The target is an OmpR/PhoB-type domain-containing protein from Xanthomonadaceae: MREQQEPIYRFDDVEVRARPIGVRRGDRMIGVEPKAHAVLLQLLSHAGEAMERERLLDTVWGHRHVTPSVLNRIVAQLRRALGDDASNPRYIQTLHGRGYRFMVQPERDAGHDGAGGHLSDGSGSDGHDADGHAAERH

The starting design is a 65-residue minibinder: PEGMIEEFIEYVRWMIRRVIQLLREVRRSGFERSRVREAREEIEWLIKEYRDELKELLRVLAKQQ

This is the structural model for those sequences.
């Protein structure tokens, strides 16, 4: 049985969930716009990767044409929510001419007690059952 | 430009809801000083972002003509 779980990201005193929209920092929930939340989740799920601005725009805005300033505003909002500083960032690095990178590696939980033993960010085909004699195509 | 207009409208709707929420929280706190200060700071920031985004949108629309 396969059920998609929404991940929970934790770093320092911060927690970010797919729902509700917002950033928990310490004992406070800090509101952000839905698209800011979506960008943050993209950065967190690809922490350490250079996320190109066009990839972020396409993933979060789809094929909607928006001004370049929209992503700048979204990132500024996220920095405010995280207590980050654009001139000396801890969390969101600007890659001039490219996009953004999330600078710390969050802990990622499946968000469900039964998510079980694949907490090592198990990549790929962990769905194979112990009935692996089914010629797991080895 | 239509996507830019829709994006701005969506932001404005969210911003208005957020401002209302912040003011309700201040009132619920009995106008506690730290709550008022925090709400003012966020609202001022939201207004600045609204103004900046509107200026950019209007500049782009003027170039379309």
């Amino acid at each position: 049985m396969r059920e998609q779980q929404e991940p929970i990201y934790r770093f320092d005193d911060v927690e970010v969930r797919a729902r509700p929209i917002g950033v928990r920092r310490g004992d406070r929930m800090i509101g952000v716009e839905p698209k800011a939340h979506a960008v943050l989740l993209q950065l967190l799920s690809h922490a350490g990767e250079a996320m190109e601005r066009e990839r972020l725009l396409d993933t979060v805005w789809g094929h909607r044409h928006v001004t370049p300033s929209v992503l700048n505003r979204i990132v500024a909002q996220l920095r405010r929510a995280l207590g980050d500083d654009a001139s000396n960032p801890r969390y969101i690095q600007t890659l001039h001419g490219r996009g953004y990178r999330f600078m710390v590696q969050p802990e990622r939980d499946a968000g469900h007690d039964g998510a079980g033993g694949h907490l090592s960010d198990g990549s790929g085909s962990d769905g194979h059952d112990a009935d692996g004699h089914a010629a797991e195509r080895h | 430009p239509e996507g830019m207009i829709e994006e701005f409208i969506e932001y404005v709707r969210w911003m208005i809801r957020r401002v209302i929420q912040l003011l309700r929280e201040v009132r619920r706190s009995g106008f506690e000083r730290s709550r008022v200060r925090e709400a003012r700071e966020e609202i001022e920031w939201l207004i600045k972002e609204y103004r900046d985004e509107l200026k950019e949108l209007l500049r782009v629309l003027a170039k379309q003509q």

The site on the target combines helical residues, including Trp61, Val70, Arg73, Ala76, Gln77 and Arg80, with loop stretches at Gly31 to Glu33 and Arg64 to Ser69. Two binder helices lie against it. All structures and binding effects here are computed rather than measured, and may be mistaken.

Round 1 is Gly3→Glu + Trp45→Phe. In the binder's first helix, Gly3 grazes target Arg64, His65 and Val66; in its second, Trp45 rests on target Ala76, Gln77 and Arg80. The pair yields a binder predicted to grip more firmly than the start, and it becomes the running best. Phe45 keeps the same partners, while Glu3 lies against Arg64 and hydrogen-bonds to the His65 backbone. Either swap could supply the gain.

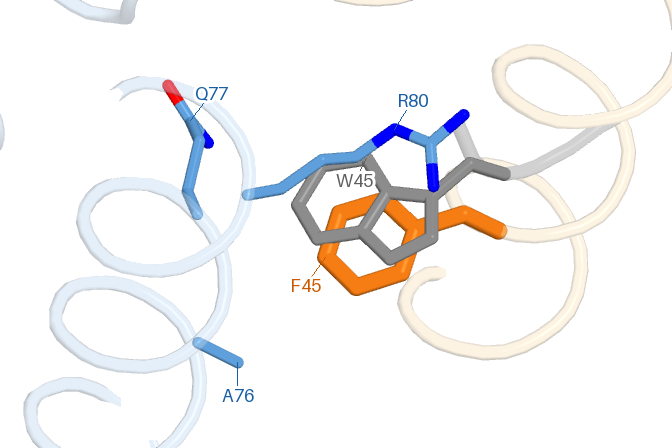
Trp45→Phe beside target Ala76, Gln77 and Arg80, with the old side chain gray, the new one orange and target residues blue. The close-ups each come from a single predicted structure, whose polar contacts are dashed; the text follows the consensus of the predictions, so the two can differ.

Round 2 tries Trp14→Asn + Glu42→Asp. Trp14, in the first helix, covers target Val32, Glu33 and Gln77; Glu42, in the second, brushes target Arg80. Under this variant, interaction is predicted to be strongly disfavoured. No reliable bound arrangement emerges. Losing the broad indole ring is a plausible cause, though the swaps are not separated.

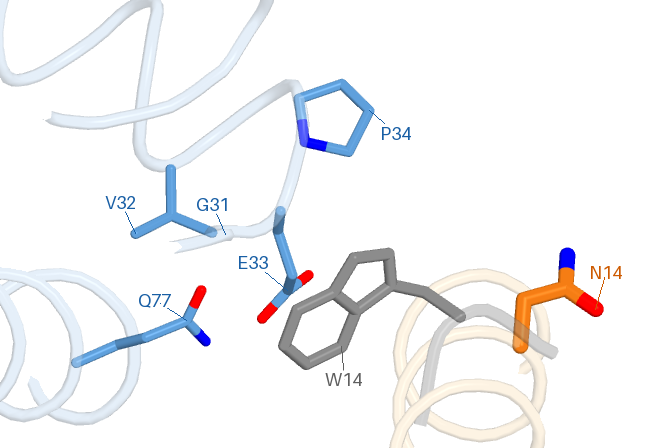
Trp14→Asn, overlaid on the earlier pose near target Val32, Glu33 and Gln77.

Round 3, Glu3→Asn, changes the binder's contact with target Arg64 and the His65 backbone. If we introduce it, we can expect looser binding. Asn3 only skims those residues, probably because it is shorter and has no charge to attract the arginine.

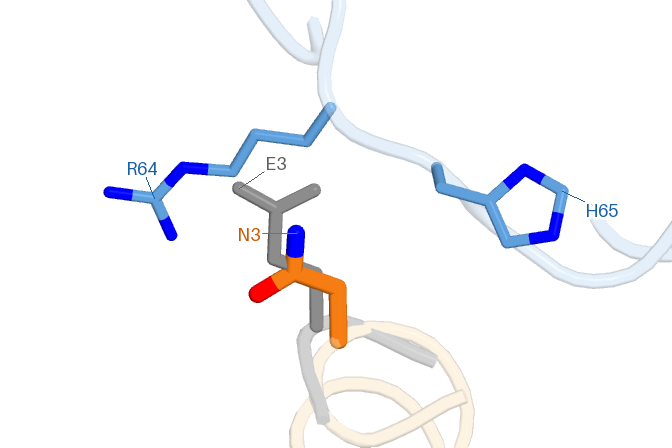
Glu3→Asn beside target Arg64 and His65.

Round 4 is Glu7→Met + Glu42→Gln. Glu7, in the first helix, forms salt bridges with target Lys35 and Arg64, hydrogen-bonds to Trp61 and touches Val66; binder Glu42 just reaches target Arg80. Computed for this pair: far weaker binding. The binder finds no dependable placement, and removing either negative charge near this basic surface might be responsible.

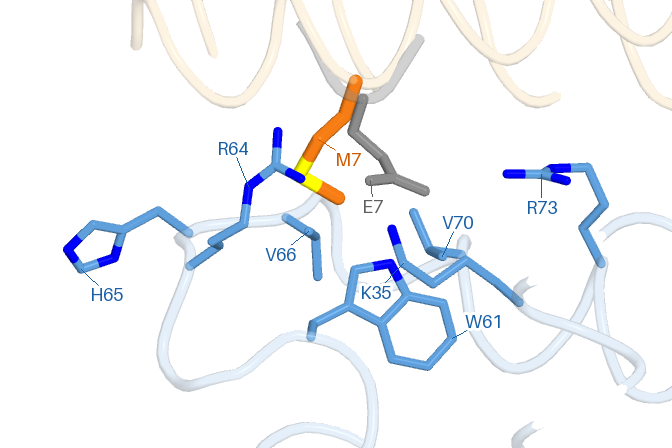
Glu7→Met, overlaid on the earlier pose near target Lys35, Trp61 and Arg64.

Round 5 replaces the same salt-bridging residue alone, with Glu7→Ile. This yields a binder predicted to grip about as firmly as the running best, and the swap is not kept. Ile7 nestles against target Trp61, Arg64, Val66 and Val70. Binder Glu10 loses its bridge to target Lys35, and binder Glu53 its hydrogen bonds to target Thr67 and Ser69. Nonpolar packing apparently offsets the polar losses, so position 7 need not be charged.

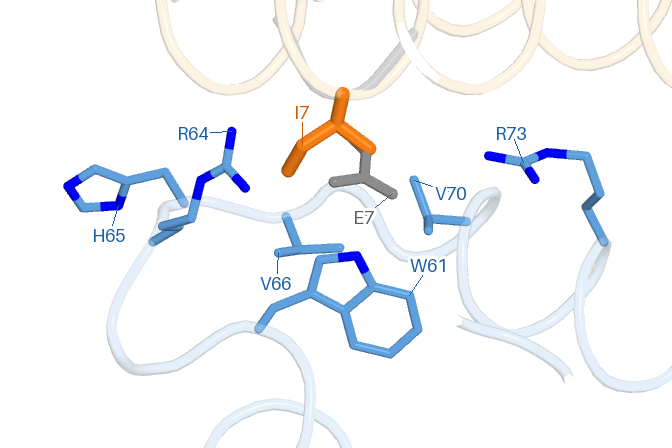
Glu7→Ile near target Trp61, Arg64, Val66 and Val70, with the old binder overlaid on the new pose.

Round 6, Glu7→Lys, reverses the charge facing target Lys35 and Arg64. In the model, interaction is heavily disfavoured. There is no trustworthy structure to inspect, but repulsion from those basic residues is a likely reason.

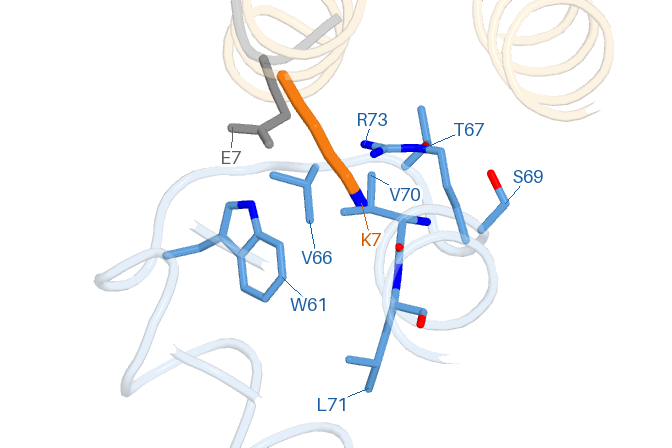
Glu7→Lys, overlaid on the earlier pose near target Trp61, Val70 and Arg73.

Round 7 is Glu49→Ile, at a second-helix position lying against target Arg73. With this swap we see tighter predicted binding, and it joins the running best. Ile49 still contacts Arg73, although binder Glu53 loses its hydrogen bond to target Thr67. An arginine has a hydrocarbon stem as well as a charged tip, and isoleucine may suit that stem better.

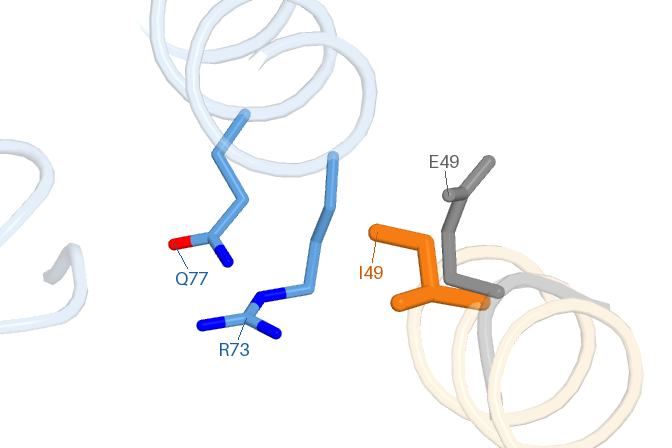
Glu49→Ile beside target Arg73 and Gln77.

Round 8 combines Glu3→Val + Glu38→Leu. Binder Glu3 contacts target Arg64 and His65, and Glu38, in the second helix, forms a salt bridge with target Arg28. The computed result is much weaker binding. Val3 touches target Arg64, His65 and Val66 without the backbone hydrogen bond, Leu38 has no lasting partner, and binder Met4 leaves Val66. Either lost polar contact could matter.

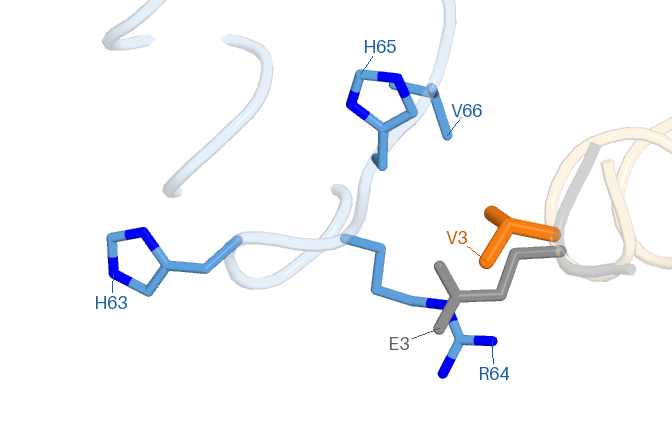
Glu3→Val beside target Arg64, His65 and Val66.

Round 9 tests Glu7→Asn. Binder Glu7 now bridges to target Lys35, Arg64 and Arg73, contacts Trp61, Val66 and Val70, and sits near the like-charged Glu33. The swap gives a binder expected to grip far less firmly. Asn7 makes only glancing contact with Trp61, Val66, Val70 and Arg73, seemingly giving up the salt bridges without isoleucine's compensating packing.

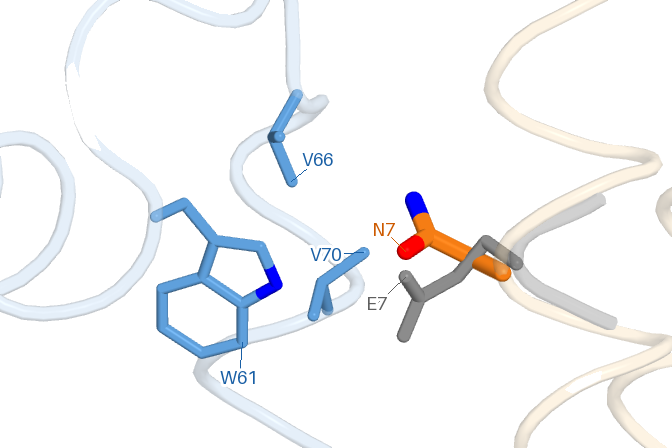
Glu7→Asn near target Trp61, Val66 and Val70, with the old binder overlaid on the new pose.

Round 10, Phe45→Asn, replaces the ring on target Ala76, Gln77 and Arg80. Under this variant, modelled interaction is strongly disfavoured. No clear complex forms, suggesting that a small amide cannot cover this patch as an aromatic ring does.

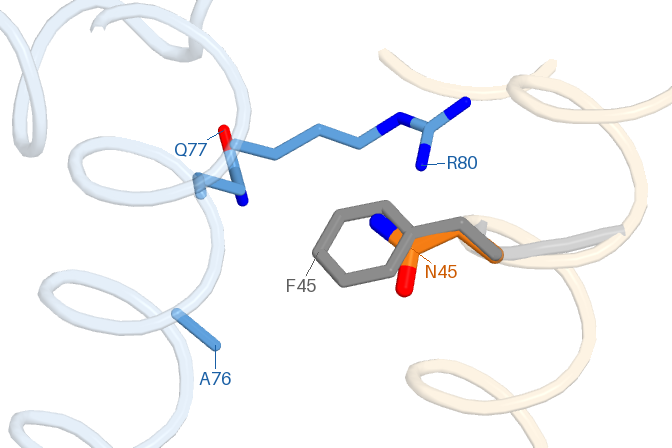
Phe45→Asn, overlaid on the earlier pose near target Ala76, Gln77 and Arg80.

Round 11 is Arg35→Lys + Phe45→Ser. Binder Arg35, in the second helix, has no consistent target contact, while Phe45 occupies the patch just described. If we introduce both, the prediction is much looser binding. The binder's position is uncertain; round 10 makes the missing ring the likelier cause, without clearing the other swap.

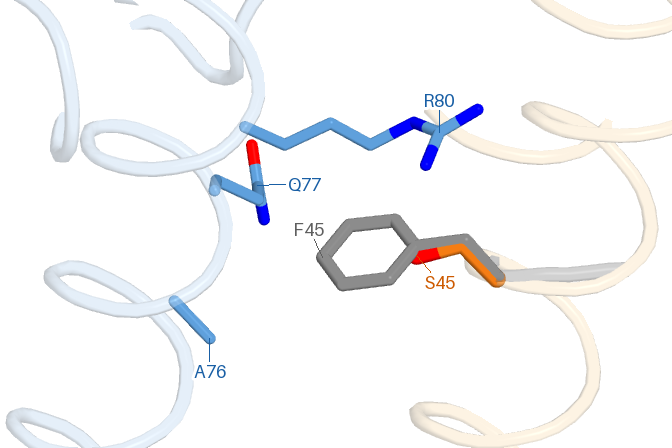
Phe45→Ser, overlaid on the earlier pose near target Ala76, Gln77 and Arg80.

Round 12, Trp14→Met, alters the side chain spanning target Val32, Glu33, Pro34 and Gln77. Computed for this swap: far weaker binding. The model settles on no bound arrangement. Hydrophobicity alone seems insufficient here, perhaps because a flexible chain cannot match a wide, flat ring.

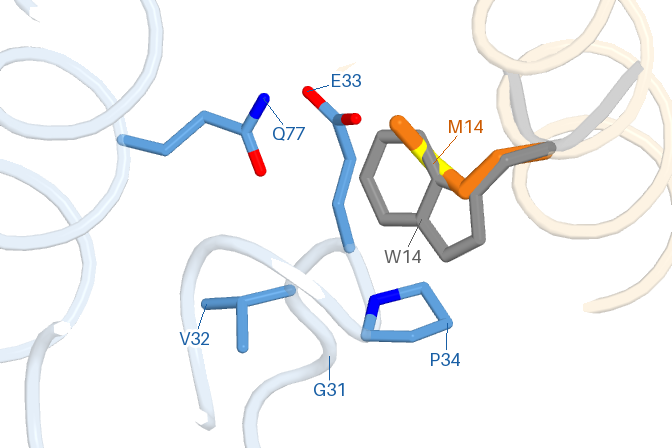
Trp14→Met, overlaid on the earlier pose near target Val32, Glu33, Pro34 and Gln77.

Round 13 pairs Glu7→Asn + Tyr11→Gly. Binder Glu7 has the contacts given in round 9, and Tyr11, one turn along, leans on target Glu33 and Arg73. The pair yields a binder predicted to grip more firmly, and both swaps enter the running best. Asn7 hydrogen-bonds to target Trp61 and meets Val66, while Gly11 scarcely reaches Glu33 and Arg73. Binder Tyr50 gains hydrogen bonds to those two residues, and binder Trp14 extends onto target Gly31.

Since Asn7 alone fares poorly, Gly11 makes the difference in this pairing, possibly by clearing room for Tyr50 and letting the helix settle. Gly11 is untested without Asn7.

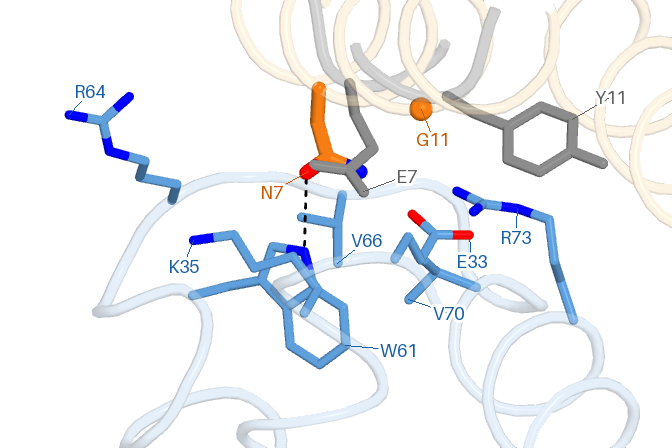
Glu7→Asn + Tyr11→Gly beside target Glu33, Trp61, Val66 and Arg73.

Round 14 is Trp14→Lys + Glu56→Gln. Binder Trp14 covers target Gly31 to Pro34 and Gln77; Glu56, in the second helix, touches target Thr67. Interaction is predicted to be sharply disfavoured. No credible placement results, consistent with the other losses of the indole, although Gln56 may contribute.

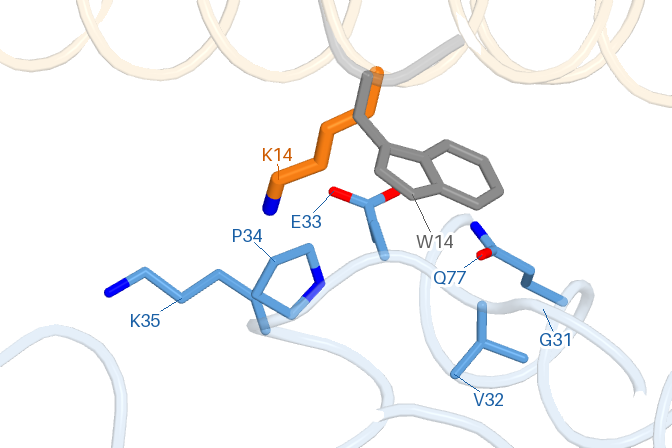
Trp14→Lys, overlaid on the earlier pose near target Gly31 to Lys35 and Gln77.

Round 15 tries Phe45→Val + Glu56→Asp, the former position facing target Ala76, Gln77 and Arg80, the latter Thr67. With both swaps, we can expect far looser binding. Asp56 keeps Thr67 and adds hydrogen bonds to target Ser69, but Val45 makes no stable contact. Target Arg80 gains packing from binder Glu42 and loses a hydrogen bond from the backbone of binder Glu41. The additions apparently cannot make up for the ring.

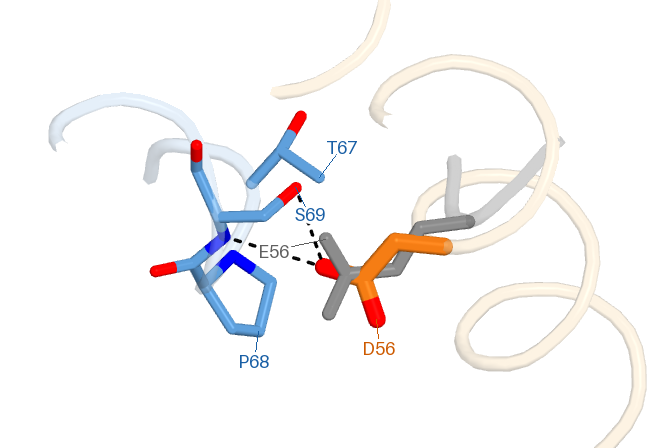
Glu56→Asp beside target Thr67, Pro68 and Ser69.

Round 16 is Gly11→Tyr + Glu53→Leu. Binder Gly11 lightly touches target Glu33 and Arg73. Glu53, in the second helix, hydrogen-bonds to target Thr67, rests on Val70 and bridges to Arg73. Computed binding is much weaker, with no well-defined complex. Renewed crowding at position 11, loss of Glu53's polar contacts, or both could explain it.

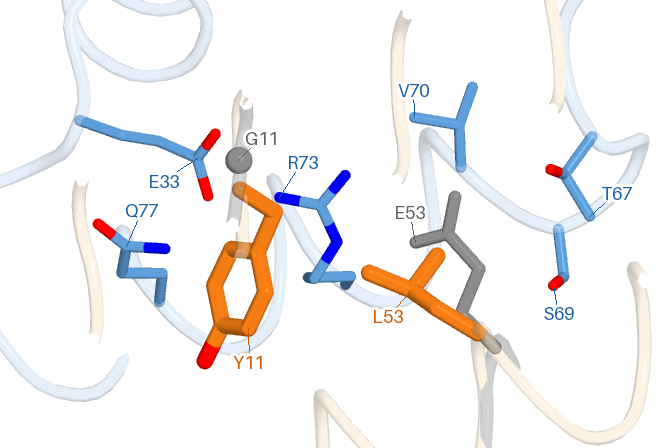
Gly11→Tyr + Glu53→Leu, overlaid on the earlier pose near target Glu33, Thr67, Val70 and Arg73.

Round 17, Ile49→Asp, changes a binder residue packed against target Arg73. It yields a binder predicted to grip far less firmly than the running best. No reliable structure results. Although aspartate complements arginine's charge, it probably offers too little nonpolar surface and is costly to remove from water.

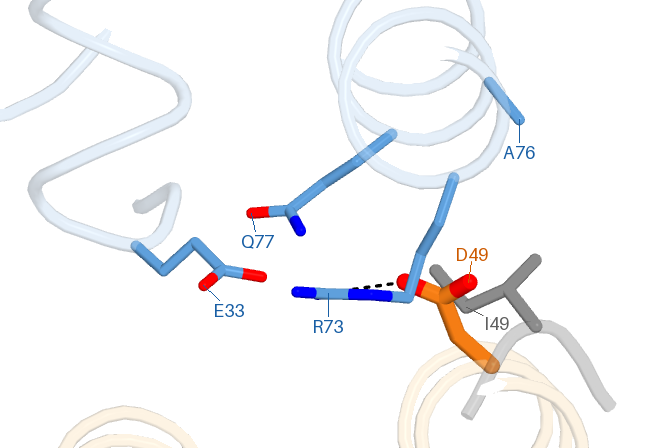
Ile49→Asp, overlaid on the earlier pose near target Glu33, Arg73 and Gln77.

The best design overall comes from round 13 and is predicted to bind far better than the start. It carries Gly3→Glu + Glu7→Asn + Tyr11→Gly + Trp45→Phe + Glu49→Ile: PEEMIENFIEGVRWMIRRVIQLLREVRRSGFERSRVREAREEIEFLIKIYRDELKELLRVLAKQQ

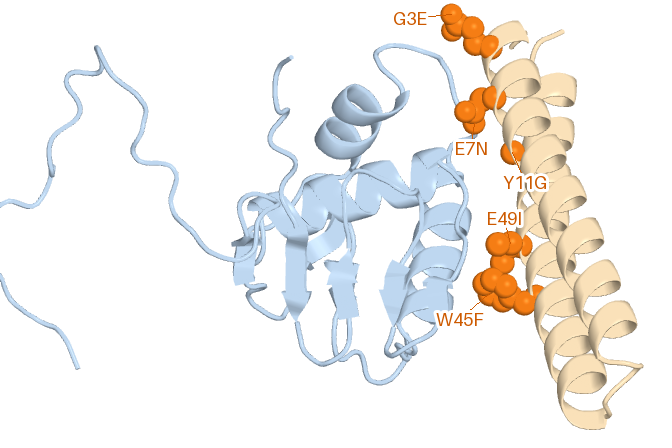
The final complex, with the target pale blue, the binder pale orange and side chains that differ from the start as orange spheres.

Against this target, the predictions favour two aromatic anchors on the binder: Trp14 over target Gly31 to Pro34 and Gln77, and Phe45 on target Ala76, Gln77 and Arg80. Between them, target Arg73 is best served by nonpolar isoleucine at binder position 49, with polar contacts from binder Tyr50 and Glu53. Along the target's Arg64 to Ser69 loop, glutamate is preferred at binder position 3, joining the backbone of binder Met4 in hydrogen-bonding to target His65. Binder position 7 accepts glutamate or isoleucine beside Tyr11, while asparagine is favoured only alongside Gly11.

The predictions argue against non-aromatic replacements for either anchor, lysine at position 7 and aspartate at position 49. Although the site is rich in arginine, they reward close fit and packing as well as opposite charge.